Side-chain substitutions in a minibinder against an ABM domain-containing protein

The target was an ABM domain-containing protein with this sequence: MIVEYIHYEIPGERQQEFEAAYNDAAKSLMSSVHCQKYELSHCVENPDLYILRIEWDSLDGHMKGFRGSREFGRFFDLVKPFFNDIQEMQHYEPTRVRGEK

The starting design was an 85-residue minibinder: NLEKLFEEKKAKMSPEERKQYEEAEKKYKELKERILKAKNLDPKIRRELERAWEDMIKNAPGGNIKGFLFYLDYFRTKLDSELSQ

Co-folded model of the target and the binder:
Amino acid sequence: MIVEYIHYEIPGERQQEFEAAYNDAAKSLMSSVHCQKYELSHCVENPDLYILRIEWDSLDGHMKGFRGSREFGRFFDLVKPFFNDIQEMQHYEPTRVRGEK
Amino acid sequence: NLEKLFEEKKAKMSPEERKQYEEAEKKYKELKERILKAKNLDPKIRRELERAWEDMIKNAPGGNIKGFLFYLDYFRTKLDSELSQ
């Protein structure tokens, strides 16, 4: 399992449009057998910042499986208006340092 | 004309920003060459890429070049899918 974090900076006047676009784009994520979880979070301390967390079954599941699918085309078209707002986008391997209550 | 504008904009960039724009130009040209060689590709795909590149140059220096590099990577993936069919 691989985690993708995407950091966005979205001006306040565009935030409703941004969240609506991702609500629609999430249908493409949920259609992929490779996407296990997604979550878009709004930063409390700086209201222009968002972080999207996506869990993929593997790096290849994201980079080849999802990105090679028909669902990726719809995802890309929905989120491409916001690519200029991306601040960072990286993949992370979970370590054993994690917990749940 | 756009190439001349790009050279003028690069002269105003920091070395780090210039390196990122030059990386983006290389990727853009590779994608554009692949599009021009494709015989049955929707012409809107080429126009979208060209407009996006033009906008990055016009907004330089100080544009979100990192975001644009991510856009180019996603664009390449979409193009790979279209051409593999």

The site centred on the target's helical residues Phe72, Phe76 and Phe83, together with Ile86 in a loop and Met89 in a strand. The binder's fourth helix covered this hydrophobic patch with Phe70, Tyr71, Tyr74 and Phe75. Around it, binder Glu48, Lys66, Asp73 and Lys78 formed salt bridges with target Lys80, Glu88, Arg67 and Asp77, respectively. All structures and binding effects described here were computed and would need confirming by experiment. Each mutant was made from, and compared with, the best design so far, called the template.

The first mutant carried aspartate in place of Thr77 and tyrosine in place of Lys78, and predicted binding improved greatly. The aspartate gave up threonine's contact with target Phe72 but formed a salt bridge with target Arg67. The lysine had paired with target Asp77 while lying near the like charge of target Lys80; tyrosine removed both interactions and rested against target Gly73 and Phe76. Better charge matching probably helped, though the credit could not be divided. This mutant became the template.

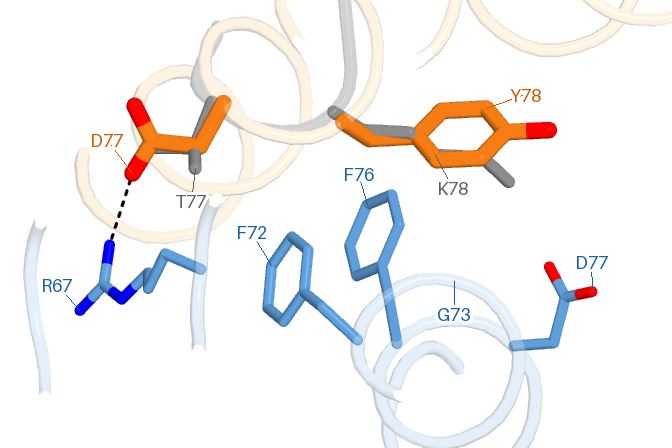
Aspartate in place of Thr77 and tyrosine in place of Lys78, with old side chains gray, new ones orange, and target residues, including Arg67 and Phe76, blue. Throughout, dashed lines are the polar contacts of just the one model drawn; the text goes by what most predictions agree on, which may be fewer bonds.

Glutamine in place of Phe70, with glycine in place of Phe75, seemed to hurt predicted binding badly. Glutamine lost the ring's contact with target Ile86, and glycine scarcely reached target Phe76. Both mutations withdrew hydrophobic surface from the patch, and glycine may also have destabilized the helix.

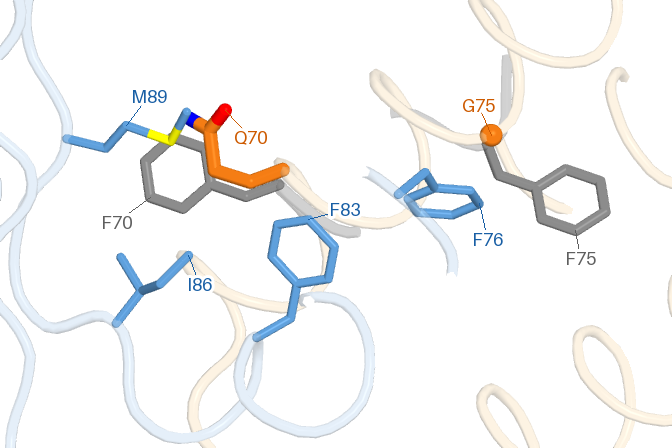
Glutamine in place of Phe70 and glycine in place of Phe75, beside target Phe76, Phe83, Ile86 and Met89.

The sequence containing tryptophan in place of Asp73 and phenylalanine in place of Tyr78 was predicted to bind far more loosely. It could not be placed reliably on the target, so its contacts were unknown. Replacing a small acid near target Arg67 with a bulky ring was the more drastic change, but the lost tyrosine hydroxyl may also have mattered.

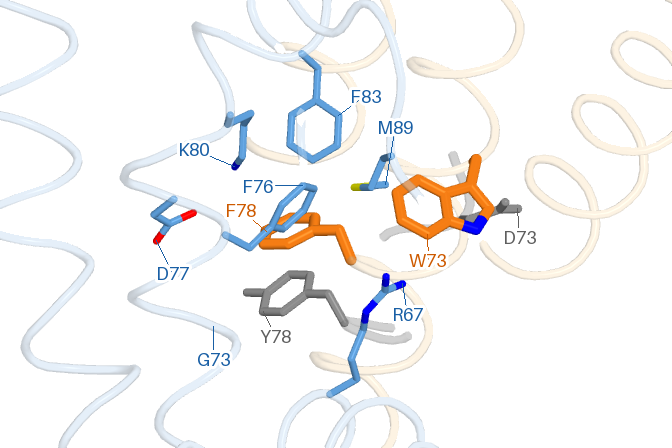
Tryptophan in place of Asp73 and phenylalanine in place of Tyr78, laid onto the template's pose near target Arg67 and Phe76.

The binder bearing leucine in place of Phe70 and phenylalanine in place of Tyr71 was expected to stick less well than the template. Leucine still met target Phe83, Ile86 and Met89, and phenylalanine still met target Phe76, Lys80 and Phe83, so these contacts did not explain the decline. Elsewhere, binder Lys66 lost a hydrogen bond to the backbone of target Gln87.

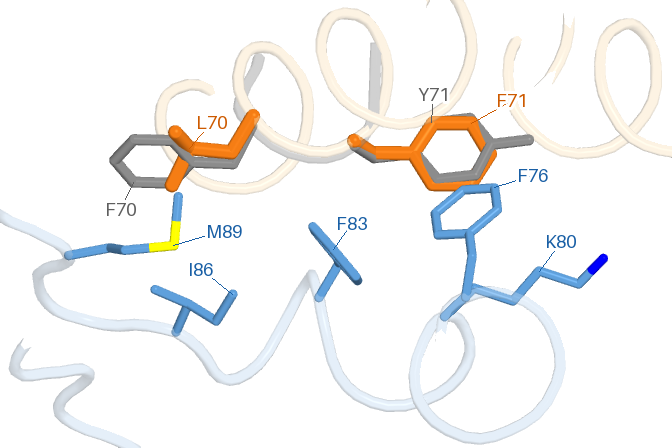
Leucine in place of Phe70 and phenylalanine in place of Tyr71, with target Phe76, Phe83 and Met89.

Against the target, glutamate in place of Lys29 and tyrosine in place of Phe70 made for about the same computed binding. Position 29, in the binder's second helix, had no lasting target contact in either form. Tyrosine kept the ring's packing and added a hydrogen bond to the backbone of target Met89, perhaps only repaying the cost of taking its hydroxyl out of water. The template was retained.

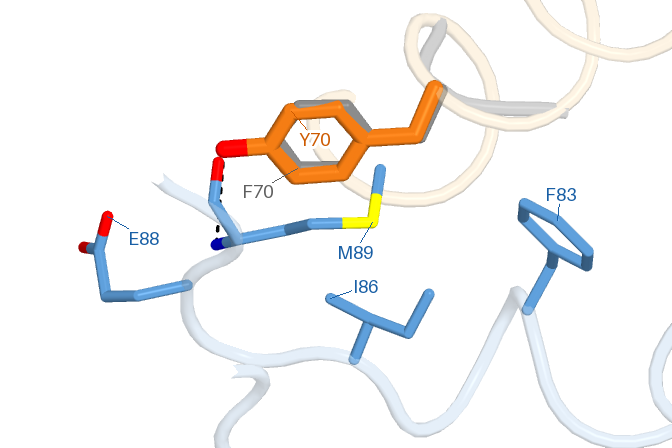
Tyrosine in place of Phe70, among target Phe83, Ile86, Glu88 and Met89.

With threonine in place of Lys66 and glutamate in place of Asp77, predicted binding worsened sharply. No dependable model of the complex emerged. Threonine could not preserve the salt bridge to target Glu88, while glutamate kept the charge suited to target Arg67 but on a longer arm. Either could have been responsible.

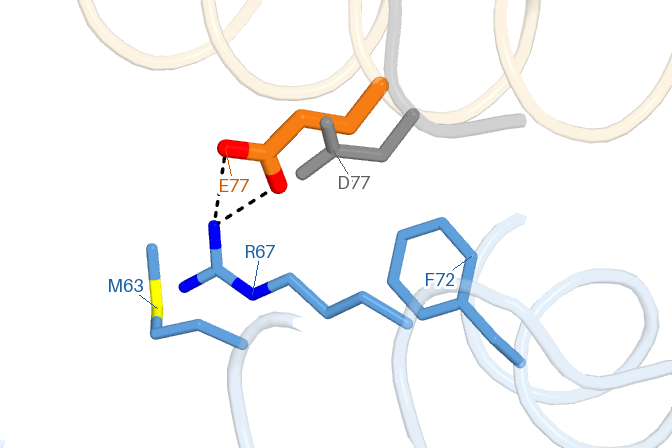
Glutamate in place of Asp77, near target Met63, Arg67 and Phe72.

Asparagine in place of Glu30, with proline in place of Phe70, appeared very damaging to modelled binding and left the binder's placement uncertain. Binder Glu30 had made no steady contact with the target, so proline was the likelier cause: it removed a ring from the hydrophobic patch, and it lacks the amide hydrogen that helps hold a helix together.

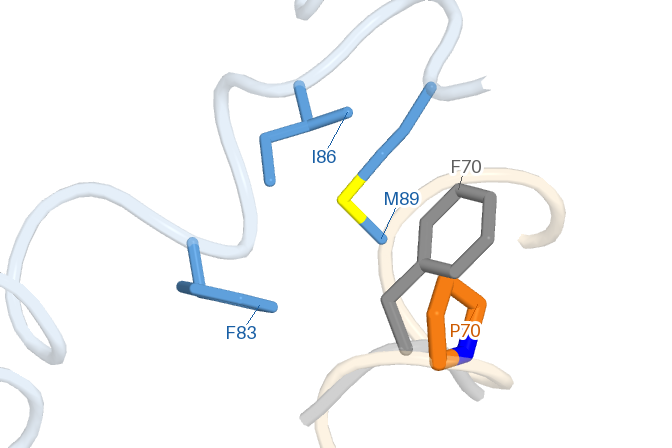
Proline in place of Phe70, beside target Phe83, Ile86 and Met89.

The sequence containing tyrosine in place of Phe70 and valine in place of Ser81 was predicted to bind more tightly. Tyrosine again hydrogen-bonded to the backbone of target Met89. Serine had only grazed target Gly68 and Ser69, whereas the larger, nonpolar valine settled against both. Since the same tyrosine had made little difference alongside the mutation at position 29, valine probably supplied the gain. Both mutations passed into the new template.

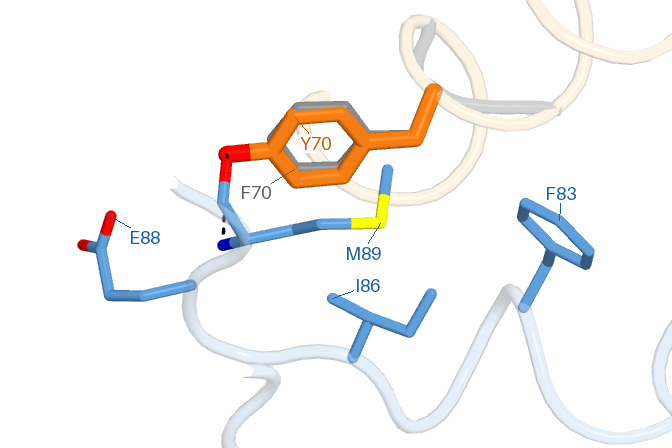
Tyrosine in place of Phe70, with target Phe83, Ile86, Glu88 and Met89.

The binder bearing leucine in place of Asp77 and glutamate in place of Val81 was expected to hold on far less well than this template. Its bound position was unresolved. Leucine could not pair with the charge of target Arg67, and glutamate put a charge where valine had packed, both plausible penalties.

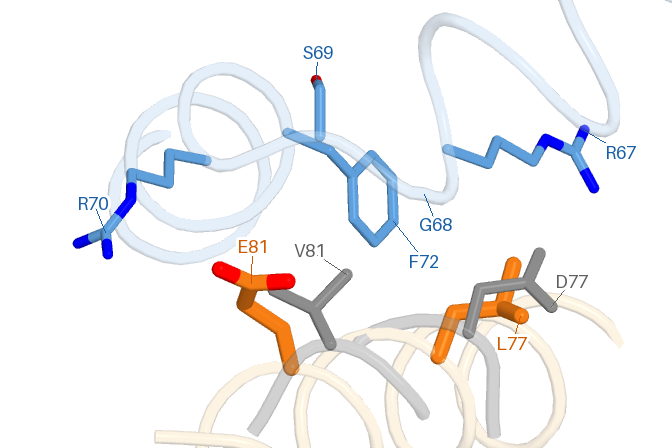
Leucine in place of Asp77 and glutamate in place of Val81, near target Arg67, Gly68 and Ser69.

Threonine in place of Asn64 and valine in place of Tyr74 made for a much worse predicted binder, again without a trustworthy structure. In the template, Asn64 had reached from a loop to hydrogen-bond with the backbone of target Asn84 and Ile86. Binder Tyr74 had nestled among target Arg67, Phe72, Phe75, Phe76, Phe83 and Met89, a space valine was presumably too small to fill.

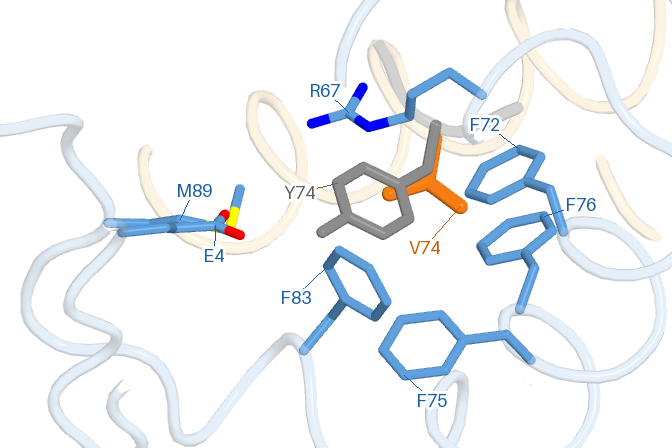
Valine in place of Tyr74, laid onto the template's pose among target Phe72, Phe75, Phe76 and Phe83.

When isoleucine stood in place of Tyr70 and valine in place of Tyr78, predicted binding roughly held. Isoleucine lost the hydrogen bond but kept contact with target Phe83, Ile86 and Met89. Valine stayed against target Phe76 and exchanged target Gly73 for Phe72. Neither position seemed to require a ring, provided hydrophobic packing survived. The template stayed as it was.

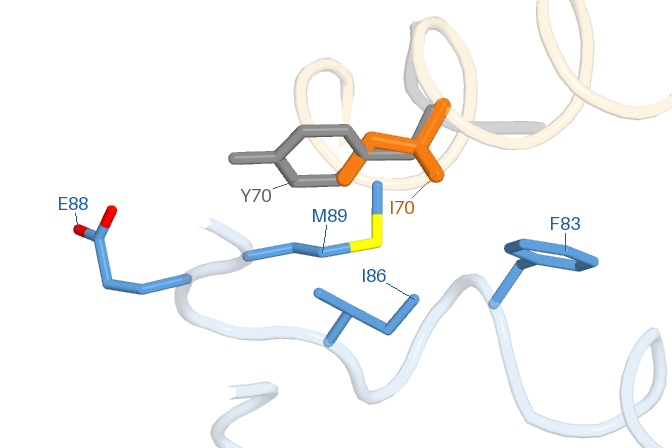
Isoleucine in place of Tyr70, beside target Phe83, Ile86 and Met89.

Valine in place of Tyr70, with isoleucine in place of Tyr71, seemed to weaken computed binding severely. Of the tyrosines' packing partners, valine kept only target Met89 and isoleucine only target Phe83. The salt bridge from binder Glu48 to target Lys80 also disappeared. Shrinking both neighbours at once probably left too much of the patch uncovered.

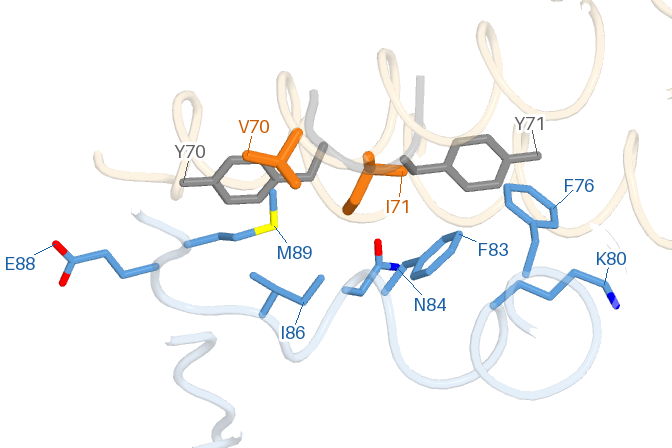
Valine in place of Tyr70 and isoleucine in place of Tyr71, with target Phe76, Phe83, Ile86 and Met89.

The sequence containing phenylalanine in place of Tyr71 and arginine in place of Asp77 was predicted to bind much more loosely. Phenylalanine lost contact with target Lys80. Arginine hydrogen-bonded to the backbone of target Met63, but set a positive charge against target Arg67 where a salt bridge had been. Binder Asp73 now paired with that target arginine, apparently without making up the loss.

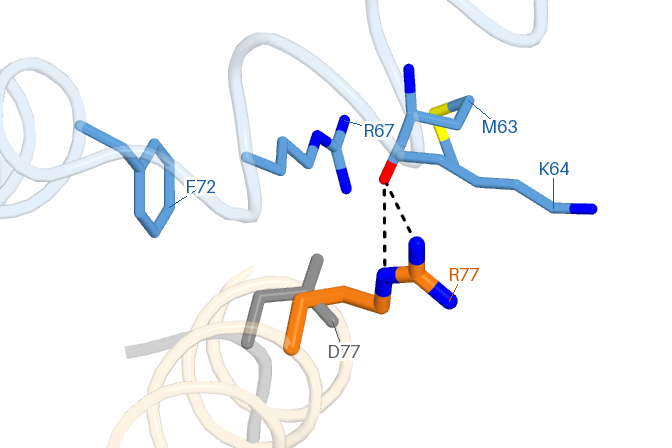
Arginine in place of Asp77, near target Met63, Arg67 and Phe72.

The binder bearing tryptophan in place of Phe75 and tyrosine in place of Asp77 was modelled as sticking less well than the template. Tryptophan found no partner beyond target Phe76. Tyrosine added packing against target Met63 but gave up the salt bridge to target Arg67, which again paired with binder Asp73. Extra bulk seemed a poor substitute for a well-placed charge.

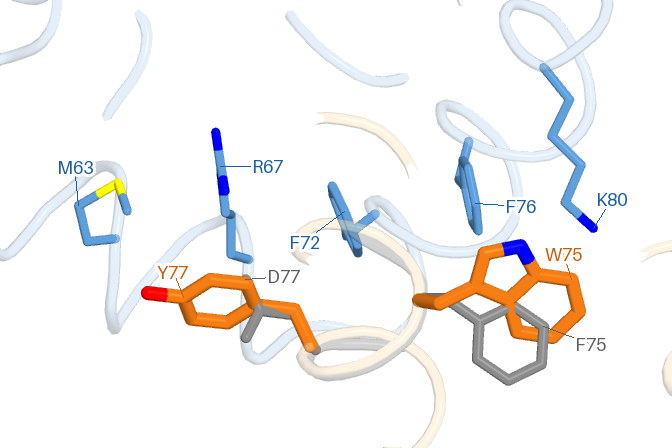
Tryptophan in place of Phe75 and tyrosine in place of Asp77, with target Met63, Arg67 and Phe76.

Against the target, aspartate in place of Glu48 and arginine in place of Tyr71 made for far poorer predicted binding. The shorter acid no longer formed a salt bridge with target Lys80. Arginine stayed on target Phe83 and hydrogen-bonded to target Asn84, but left target Phe76 and Lys80. A flexible, charged chain probably covered this surface less well than a ring.

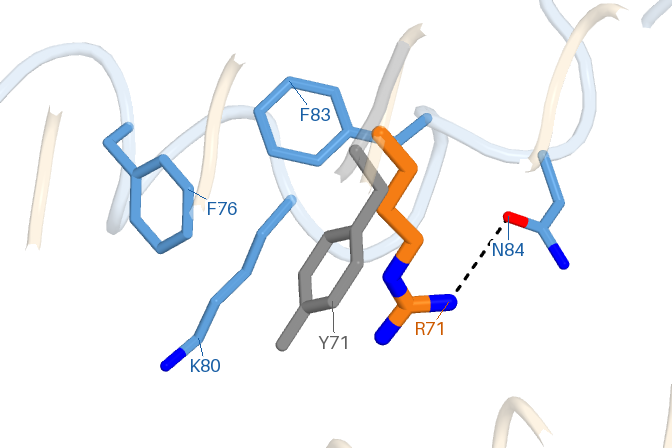
Arginine in place of Tyr71, among target Phe76, Lys80, Phe83 and Asn84.

With threonine in place of Lys66 and leucine in place of Gly67, computed binding worsened. Threonine lost the salt bridge to target Glu88. Leucine pressed against target Phe83, Asn84 and Ile86, where glycine had made little contact, but binder Asn64 lost its hydrogen bonds to the backbone of the latter two. The added side chain may have wedged the binder's loop away.

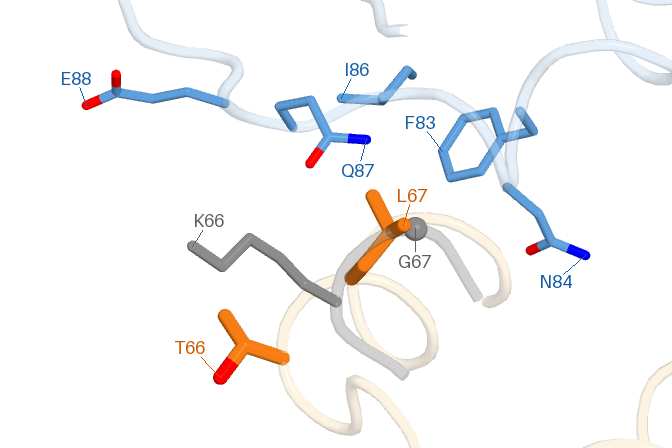
Threonine in place of Lys66 and leucine in place of Gly67, beside target Phe83, Asn84, Ile86 and Glu88.

Histidine in place of Asn64, with valine in place of Gly67, appeared to cost a great deal of predicted affinity. Histidine merely brushed target Ile86 and Gln87, making none of asparagine's hydrogen bonds. Valine met target Phe83 and Ile86, while binder Tyr70 lost both its packing on target Ile86 and its hydrogen bond to target Met89. Bulk at position 67 again coincided with losses nearby.

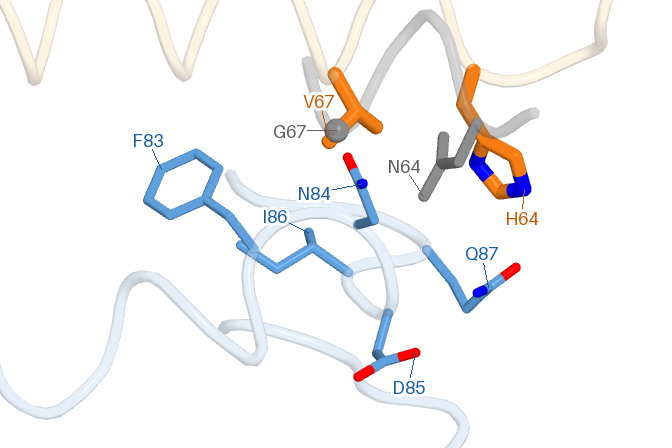
Histidine in place of Asn64 and valine in place of Gly67, with target Phe83, Asn84, Ile86 and Gln87.

The sequence containing isoleucine in place of Tyr78 and histidine in place of Val81 was computed to bind far more loosely, and it sat differently on the target. Isoleucine lay against target Phe76 and Phe83. Histidine left target Gly68 and Ser69 for Gly73 and hydrogen-bonded to target Asp77. As valine had been tolerated at position 78, histidine was the likelier cause, though the shifted pose made this uncertain.

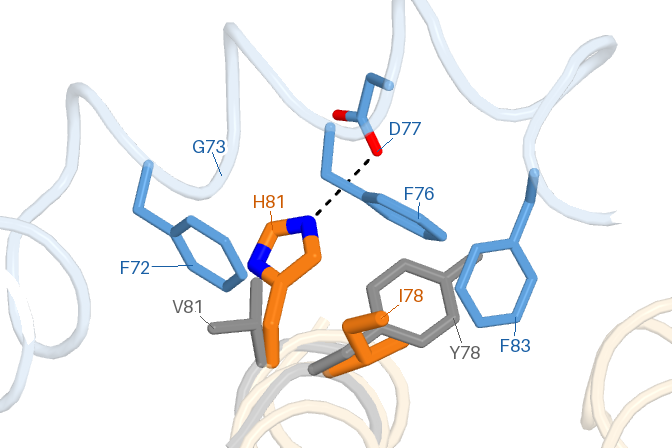
Isoleucine in place of Tyr78 and histidine in place of Val81, near target Gly73, Phe76 and Asp77, with the template laid onto the mutant's pose.

The binder bearing glutamate in place of Gln20 and lysine in place of Arg47 was expected to stick about as well as the template. These positions, in the binder's second and third helices, had no persistent target contact before or after, which fitted the outcome. Neither mutation was kept.

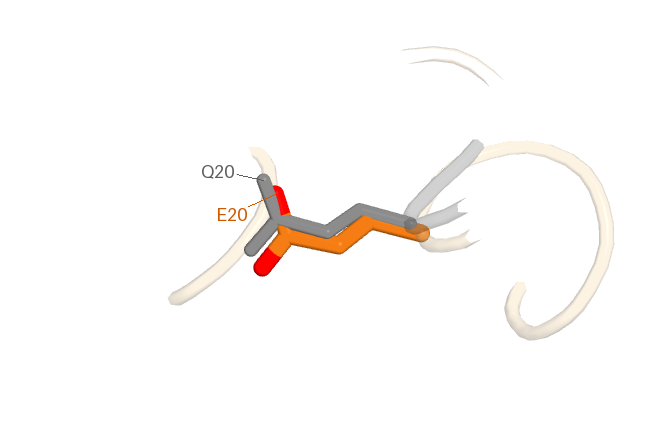
Glutamate in place of Gln20, with no target residue near enough to draw.

The best design overall was the eighth mutant, which differed from the start by Tyr70, Asp77, Tyr78 and Val81. Its interface was modelled with confidence, and its predicted binding was far better than that of the starting design. Its sequence was: NLEKLFEEKKAKMSPEERKQYEEAEKKYKELKERILKAKNLDPKIRRELERAWEDMIKNAPGGNIKGFLYYLDYFRDYLDVELSQ

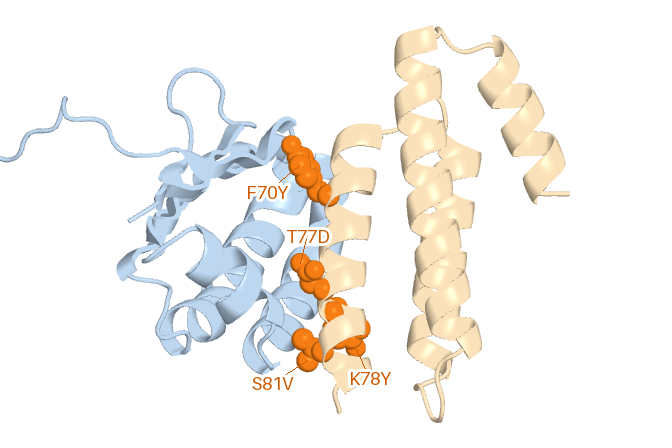
The whole final complex, with the target pale blue, the binder pale orange, and side chains that differ from the start as orange spheres.

For this target, the predictions favoured a hydrophobic helix face with matched charges around it. At its centre, binder Tyr71 and Tyr74, supported by Phe75, covered the target's phenylalanines. Binder position 70 suited a side chain spanning target Phe83, Ile86 and Met89: phenylalanine, tyrosine and isoleucine served, although the mutant containing leucine fared worse. Position 78 accepted tyrosine or valine against target Phe76, and position 81 favoured a compact valine against target Gly68 and Ser69.

At the rim, the predictions favoured binder Asp77 opposite target Arg67, binder Glu48 opposite target Lys80, and binder Lys66 opposite target Glu88, with binder Asn64 bonding to the target backbone and Gly67 leaving it room. They disfavoured mutants that broke these pairings, shrank the central tyrosines, crowded position 67, put glutamate or histidine at position 81, or replaced a helical ring with glycine or proline. Because the mutations came in pairs, each preference at a single position remained an inference.